Designing a minibinder for an HPr family phosphocarrier protein

How does a small helical protein cover an exposed hydrophobic patch that has charged and polar groups among its neighbours? Burying nonpolar side chains is generally favourable, but a polar group that gives up its water needs a new partner. This site on an HPr family phosphocarrier protein from Planctomycetia poses that problem to a 68-residue minibinder.

Target sequence: MVSGDAYQEDEVPGQVKGGDMARRSETRKVTVAHAPGLHARPCLAIVNTVRRFQSEVTICNGDKVANAAEILEIMSLGVPQGTEVTLHAKGPDALEAIDTLEKLFVDNFGFES

Starting binder: MSREEFLREIEEVLGEDAKEVVREQIERRGGLSDEKIEKFAEKLRRYKEDHEDDGYEILDEILRALKR

Here is the predicted structure of the unmutated complex.
Amino acid sequence: MVSGDAYQEDEVPGQVKGGDMARRSETRKVTVAHAPGLHARPCLAIVNTVRRFQSEVTICNGDKVANAAEILEIMSLGVPQGTEVTLHAKGPDALEAIDTLEKLFVDNFGFES
Amino acid sequence: MSREEFLREIEEVLGEDAKEVVREQIERRGGLSDEKIEKFAEKLRRYKEDHEDDGYEILDEILRALKR
């Protein structure tokens, strides 16, 4: 049966597990709180973190989207200090990836706070 | 200096991860002129002598020069 035809299928909350781990999708909003934006050091930290996981991660700043494994794409988002961005992770370890990335933003990319 | 010497200088100052992202961009974009390599190598040496501050500002300059 092909999903997405005439109308969406009904899903019962809390019942889908195990069998759909490869399609796991997580979304999280985070803020660039302290650094003068996503320049090379924060971007390197993001790339290093993302590459540890099997999930694909993207970073959205408004309508701009970057592959979080591509350092120049992240740098090109033009994210200034104080900006909230959206993280999307999809894959078998999406929750772990996005939790780790959120912590990285909270810890201000290892900068002294 | 050679490309590999430059990359090793980056690794020594900023670590393997910084070296690998710079290597990737060089491979995609054709690298930097010899003049720019010498300039950035000098900046890395001066930062290495200080050791008190991070050199990620130099990394930012290198990556932006490669992006053009």
């Amino acid at each position: 049966m092909v999903s997405g035809d005439a109308y969406q299928e009904d899903e019962v909350p809390g019942q889908v597990k195990g069998g759909d781990m490869a399609r796991r999708s997580e979304t999280r909003k985070v803020t660039v709180a302290h650094a003068p934006g996503l320049h090379a050091r924060p971007c390197l930290a993001i790339v290093n973190t993302v590459r540890r996981f099997q999930s694909e991660v993207t970073i959205c700043n408004g309508d701009k989207v970057a592959n979080a494994a591509e350092i120049l794409e992240i740098m090109s988002l033009g994210v200034p200090q104080g900006t909230e961005v959206t993280l999307h992770a999809k894959g078998p370890d999406a929750l772990e990836a996005i939790d780790t990335l959120e912590k990285l933003f909270v810890d201000n990319f290892g900068f002294e706070s | 200096m050679s490309r590999e010497e430059f990359l090793r200088e980056i690794e020594e100052v900023l670590g393997e991860d910084a070296k690998e992202v710079v290597r990737e961009q060089i491979e995609r974009r054709g690298g930097l002129s010899d003049e720019k390599i010498e300039k950035f190598a000098e900046k890395l040496r001066r930062y290495k002598e200080d050791h008190e501050d991070d050199g990620y500002e130099i990394l930012d300059e290198i990556l932006r020069a490669l992006k053009r």

The target offers nonpolar Ala40, Leu44, Val47, Ile71, Leu72 and Met75, alongside His39, Arg41, Asn48, Arg51, Glu70 and Ser76. The binder faces this site with its second and fourth helices. All structures and binding outcomes here are computed predictions, with no experimental measurements behind them. Each mutant is made from and compared with the baseline, meaning the best design so far.

1. True or false: a binder with glutamine in place of Glu24 would outperform the baseline. Prediction: false, the two would tie. Glu24, on helix 2, forms a salt bridge with target Arg51, whereas glutamine only grazes target Glu70. The bridge seems to add little, as is common for ion pairs exposed to water. Glu24 stays.

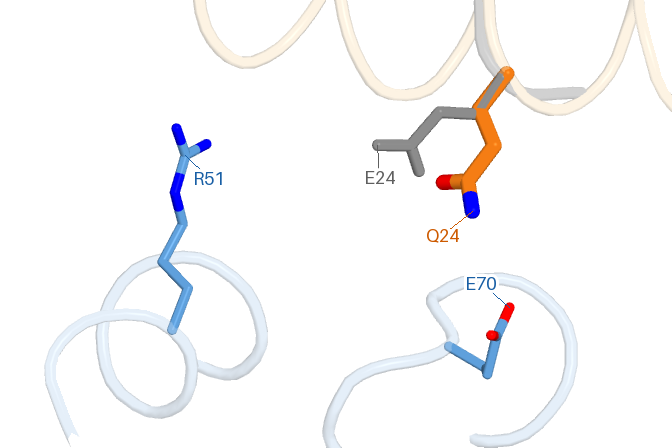
Glutamine in place of Glu24 near target Arg51 and Glu70, with the old side chain gray, the new one orange and target residues blue. Throughout, dashed lines are the polar contacts of just the one model drawn; some don't hold up in repeat predictions, and the text doesn't count them.

2. How does lysine in place of the binder's Gln25 rate as a modification? Prediction: very harmful to binding, most likely. Gln25, on helix 2, rests against target Leu72. A charge may be unwelcome beside that leucine, but the mutant cannot be placed reliably on the target, so this remains a guess. The replacement is dropped.

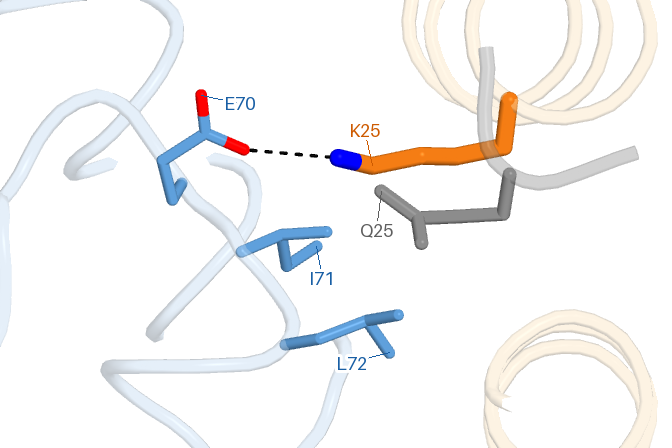
Lysine in place of Gln25, with target Glu70, Ile71 and Leu72.

3. Is binding impaired by giving the binder tyrosine in place of Glu24, valine in place of Gln25 and lysine in place of Asp60? Prediction: yes, impaired. The binder shifts, with Tyr24 meeting target Leu44 and Val47 and Val25 just brushing target Ile71. On helix 4, Lys60 lies against target Leu72 and Met75 and lacks the aspartate's hydrogen bond to the backbone of target Ala40. Binder Val21 and Tyr56 gain contacts, but the polar links to target Asn48, Arg51 and Glu70 disappear. No single replacement can be blamed, and none is kept.

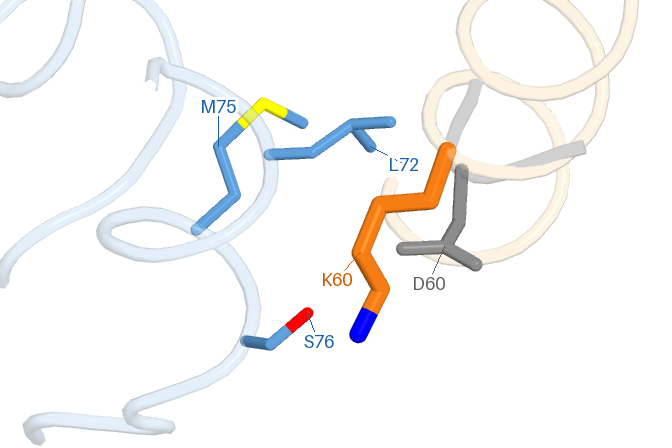
Lysine in place of Asp60 near target Leu72, Met75 and Ser76, with the old binder laid onto the new pose.

4. Is a binder with methionine in place of Val21 worth pursuing? Prediction: yes, it binds better. From helix 2, valine touches target Leu44 and Ile71. Methionine keeps both and also reaches target Val47, so its longer, flexible side chain probably fills this hydrophobic patch more completely. Met21 enters the baseline.

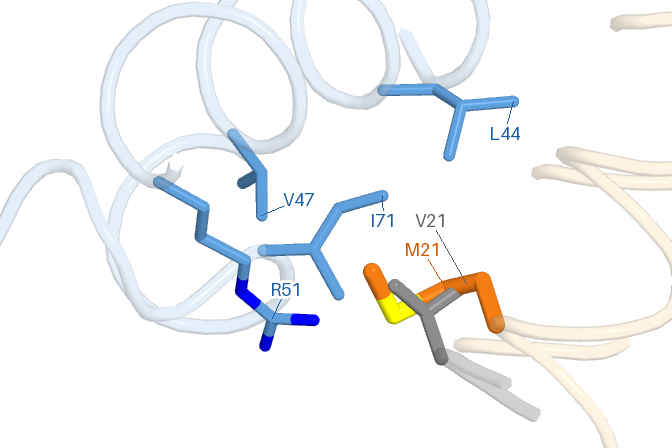
Methionine in place of Val21, with target Leu44, Val47, Arg51 and Ile71.

5. True or false: methionine in place of the binder's Lys67 would improve on the baseline. Prediction: false, binding would be about equal. Both side chains reach from helix 4 to target Leu72. Lysine also hydrogen-bonds to target Ser76, while methionine leans on target Met75. The polar loss and nonpolar gain appear to cancel, and the baseline keeps Lys67.

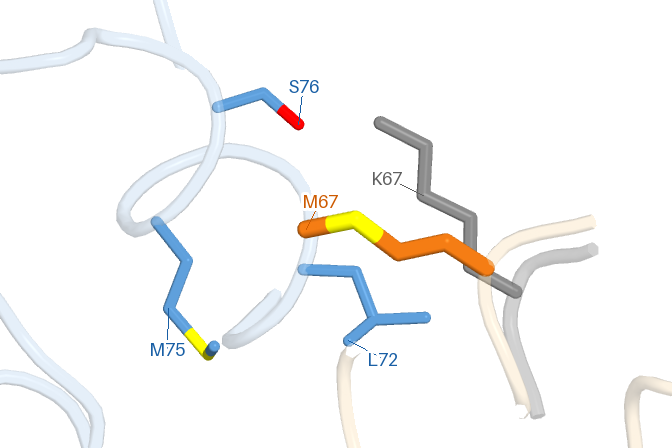
Methionine in place of Lys67, with target Leu72, Met75 and Ser76.

6. How would you rate tryptophan in place of the binder's Tyr56? Prediction: beneficial to binding, most likely. Tyrosine, early in helix 4, lies against target Arg41. Tryptophan holds that contact and adds target Leu44. Aromatic rings are good partners for arginine, and the larger indole plausibly covers some of the leucine as well. Trp56 is carried forward.

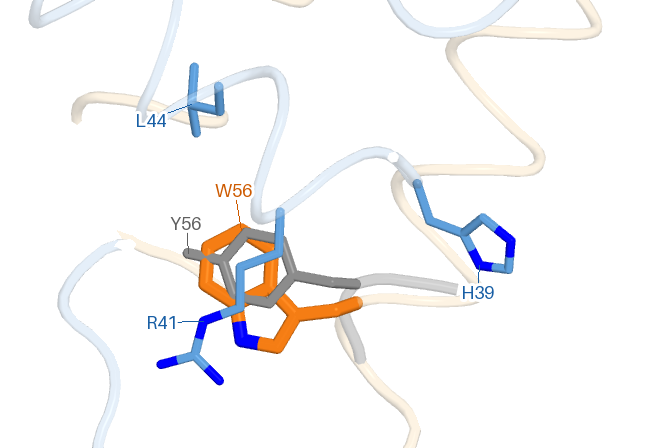
Tryptophan in place of Tyr56, with target His39, Arg41 and Leu44.

7. Does binding suffer when the binder has leucine in place of Asp17, alanine in place of Glu24 and proline in place of Lys67? Prediction: yes, severely. Leu17, on helix 2, touches target Leu44 and Asn48 but cannot make the aspartate's hydrogen bond to the latter. Ala24 loses the bridge to target Arg51, and Pro67 lets go of target Leu72 and Ser76. Proline may also disturb the end of helix 4. These effects cannot be separated, and the mutant is discarded.

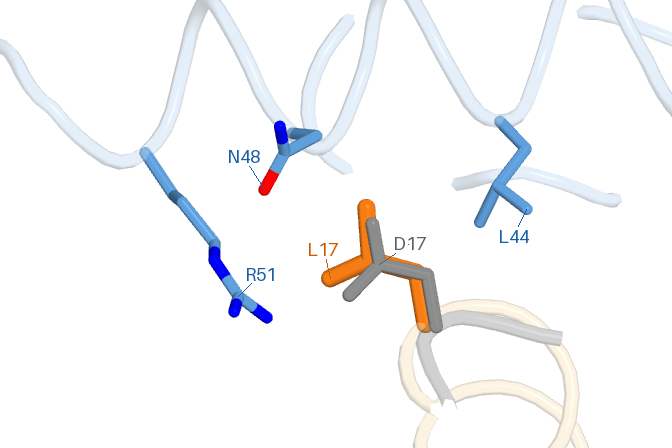
Leucine in place of Asp17, with target Leu44, Asn48 and Arg51.

8. Is leucine in place of the binder's Asp60 worth following up? Prediction: no, the mutant binds far worse. Asp60 sits against target Ala40 and hydrogen-bonds to its backbone, which a leucine side chain cannot do. Losing that anchor is a plausible cause, although the modelled complex is too uncertain to show where leucine goes. Asp60 remains.

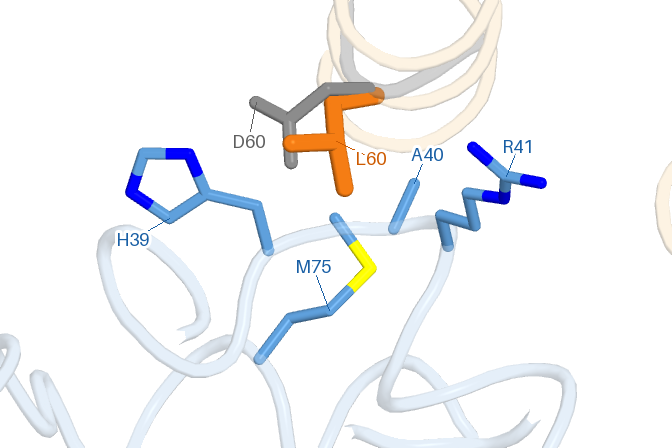
Leucine in place of Asp60, laid onto the earlier design's pose, with target His39, Ala40, Arg41 and Met75.

9. True or false: a binder with glutamate in place of Met21, methionine in place of Leu59 and glutamate in place of Asp60 would beat the baseline. Prediction: false, it would underperform. Glu21 gains a salt bridge with target Arg51, but loses target Val47 and brings a charge beside target Leu44 and Ile71. Met59, on helix 4, touches target Ala40 as leucine does. Glu60 contacts target His39 and Met75, trading the hydrogen bond with target Ala40 for one with the histidine. Either glutamate could be costly, but neither is tested alone. The baseline stands.

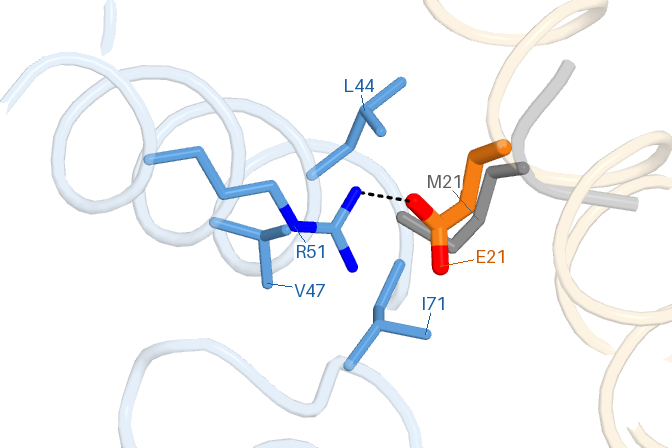
Glutamate in place of Met21, with target Leu44, Val47, Arg51 and Ile71.

10. How do isoleucine in place of Glu9, proline in place of Gly55 and methionine in place of Lys67 rate as a joint change to the binder? Prediction: beneficial, most likely. Neither position 9, on helix 1, nor position 55, at the start of helix 4, has a lasting target contact before or after. Met67 again exchanges target Ser76 for Met75. Elsewhere, binder Glu57 gains a hydrogen bond to target His39, Asp60 touches that histidine and Leu63 reaches target Leu72, while Asp17 leaves target Leu44. Proline may steady the start of the helix, but the credit cannot be assigned, and Met67 alone only ties on an earlier baseline. All three replacements are adopted.

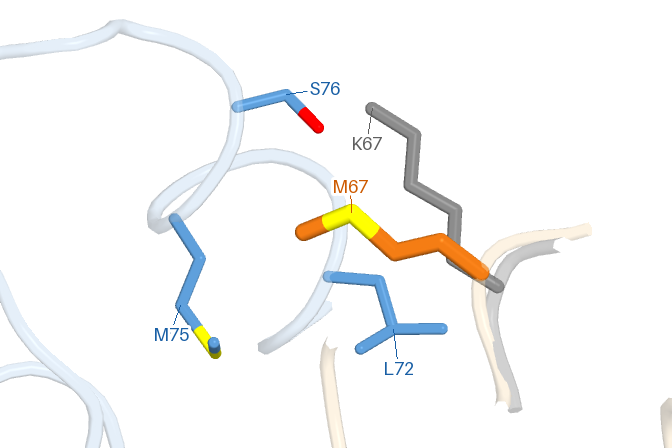
Methionine in place of Lys67, shown beside target Leu72, Met75 and Ser76.

11. Is binding impaired by leucine in place of the binder's Ile26? Prediction: no, it is preserved. Although this position is on helix 2, neither side chain steadily engages the target, and the two isomers presumably serve the fold equally well. Ile26 stays.

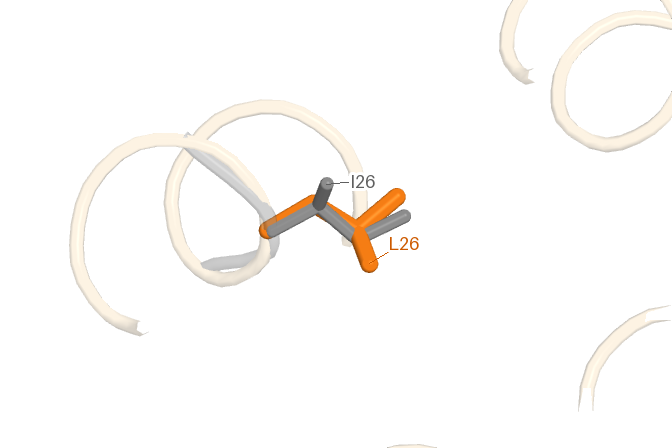
Leucine in place of Ile26, with no target residue close enough to draw.

12. Is a binder with valine in place of Ile10, arginine in place of Glu12 and tyrosine in place of Asp50 worth pursuing? Prediction: not for binding, which is about unchanged. The first two positions lie on helix 1 and the third on helix 3, all without persistent target contacts. Binder Trp56 loses target Leu44 at no evident cost, a reason not to credit that contact alone for the benefit of tryptophan. None of the three is retained.

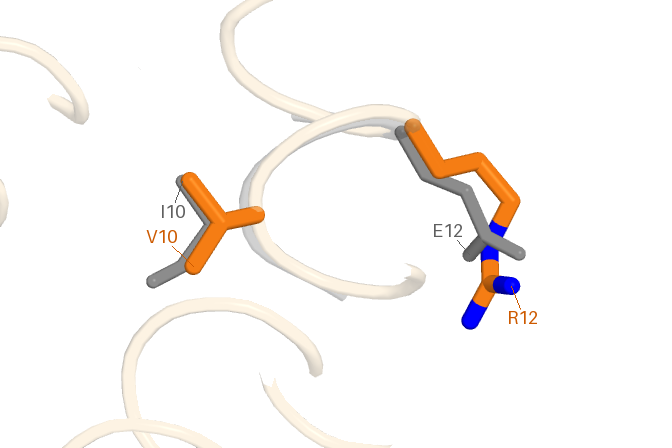
Valine in place of Ile10 and arginine in place of Glu12, with no target residue near enough to show.

13. True or false: glycine in place of the binder's Asp53 would strengthen binding. Prediction: false, the mutant would match the baseline. This loop position holds no steady contact with the target in either form, and it seems to tolerate the lost charge and added flexibility. Asp53 is kept.

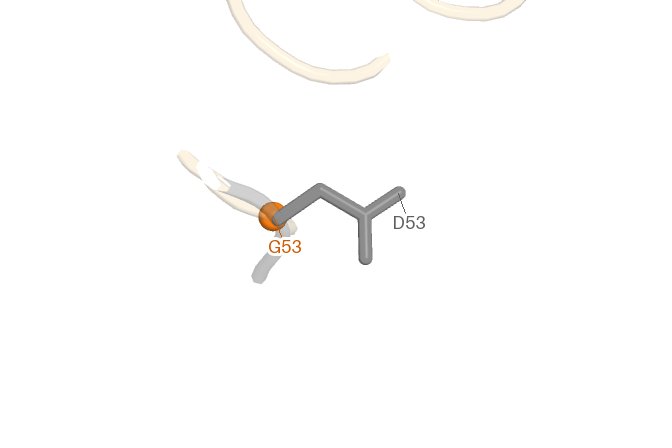
Glycine in place of Asp53, with no target residue in drawing range.

14. On the present baseline, how does leucine in place of the binder's Asp60 rate? Prediction: very harmful, most likely. Leucine touches target Met75 but gives up target His39 and Ala40, including the backbone hydrogen bond. Further along helix 4, Leu63 loses target Leu72, and Arg64 and Met67 lose target Met75, although on helix 2 Asp17 regains target Leu44. This suggests that the aspartate helps seat the whole of helix 4. The replacement is rejected.

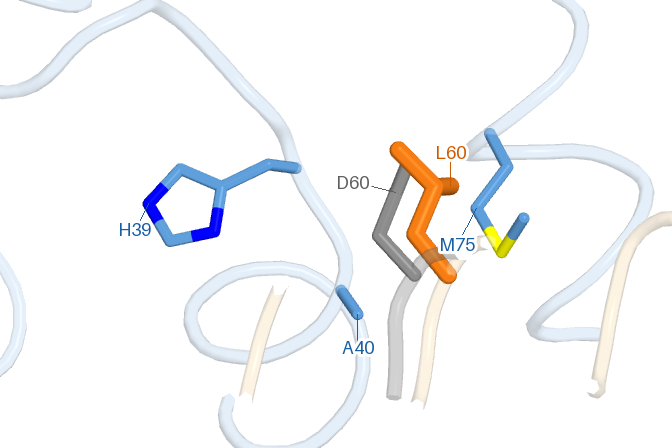
Leucine in place of Asp60, with target His39, Ala40 and Met75.

15. Does glycine in place of the binder's His51 weaken binding? Prediction: no, binding holds about level. Neither residue has a regular partner on the target, so removing the ring from this loop probably takes nothing from the interface. The baseline is unchanged.

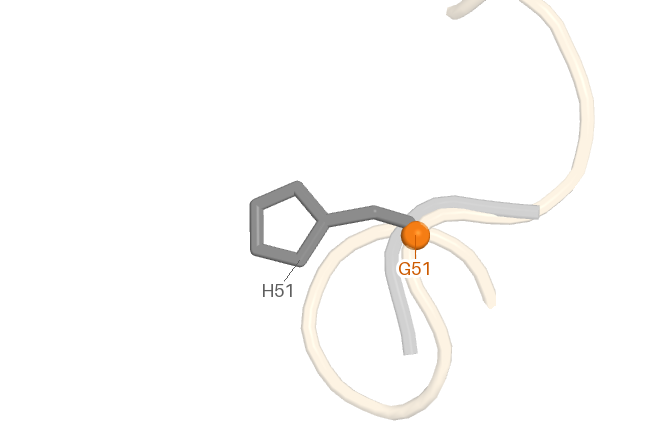
Glycine in place of binder His51, with no target residue close enough to appear.

16. Is aspartate in place of the binder's Gly31 worth taking further? Prediction: not for binding, which stays much the same. This loop position makes no sustained target contact either way. In the mutant, binder Glu24 comes close to the similarly charged target Glu70, with no apparent net penalty. Gly31 remains.

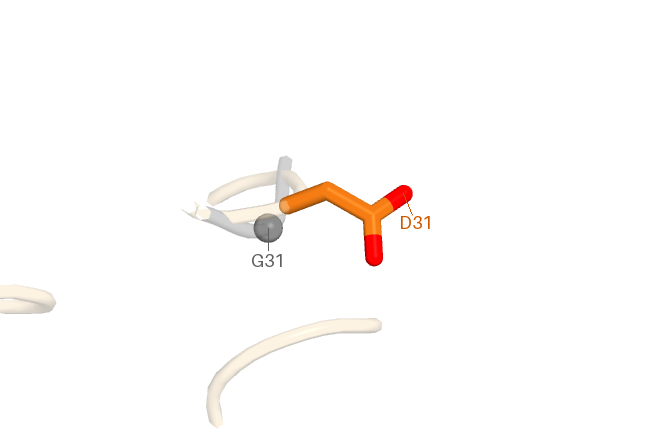
Aspartate in place of Gly31, with no target residue near enough to draw.

17. True or false: a binder with proline in place of Gly15 would outperform the baseline. Prediction: false, it would fall far short. Neither residue steadily touches the target from this loop before helix 2. Yet binder Arg29 loses target Leu72, and Glu57 and Asp60 lose target His39, while Met67 picks up target Ser76. Glycine allows backbone angles that proline forbids, so the replacement may distort the turn and misalign the helices. Gly15 stays.

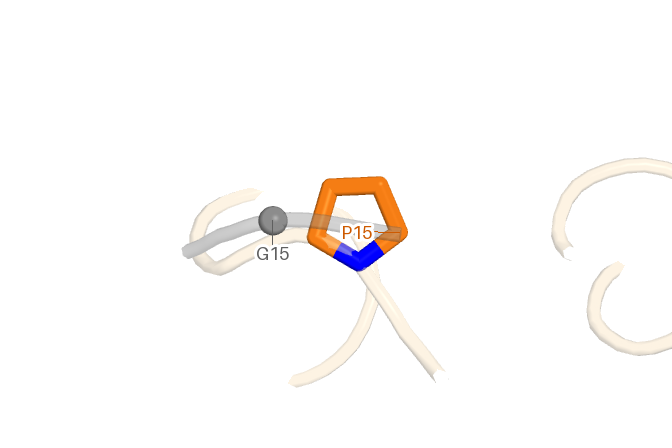
Proline in place of Gly15, with no target residue close enough to be shown.

The best design overall is mutant 10, which is predicted to bind far better than the starting binder. It carries isoleucine in place of Glu9, methionine in place of Val21, proline in place of Gly55, tryptophan in place of Tyr56 and methionine in place of Lys67.

Final binder: MSREEFLRIIEEVLGEDAKEMVREQIERRGGLSDEKIEKFAEKLRRYKEDHEDDPWEILDEILRALMR

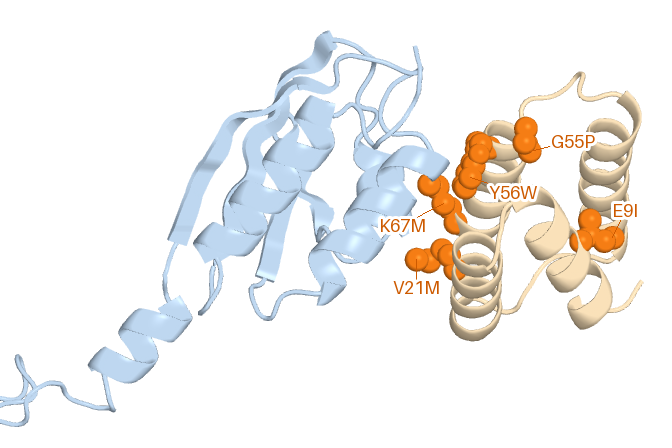
The whole final complex, with the target pale blue, the binder pale orange and the side chains that differ from the start as orange spheres.

What does this target want from a binder? The predictions favor large hydrophobic side chains at two positions, each supported by a single replacement: methionine at 21, against target Leu44, Val47 and Ile71, and tryptophan at 56, against target Arg41 and Leu44. Binder Leu59 and Leu63 extend the nonpolar face over target Ala40, Leu72 and Met75, and position 67 accepts lysine or methionine. Ile9 and Pro55 are supported only as a group with Met67.

The predictions also favor keeping particular polar residues, above all the binder's Asp60, with its hydrogen bond to the backbone of target Ala40, and Gln25, beside target Ile71 and Leu72. Binder Asp17, Arg28 and Glu57 pair with target Asn48, Glu70 and His39 respectively, though their separate worth is untested, while the salt bridge from Glu24 looks dispensable. The changes to avoid in the binder are leucine at 60, lysine at 25 and proline in place of Gly15, a loop residue that appears to matter without holding the target itself.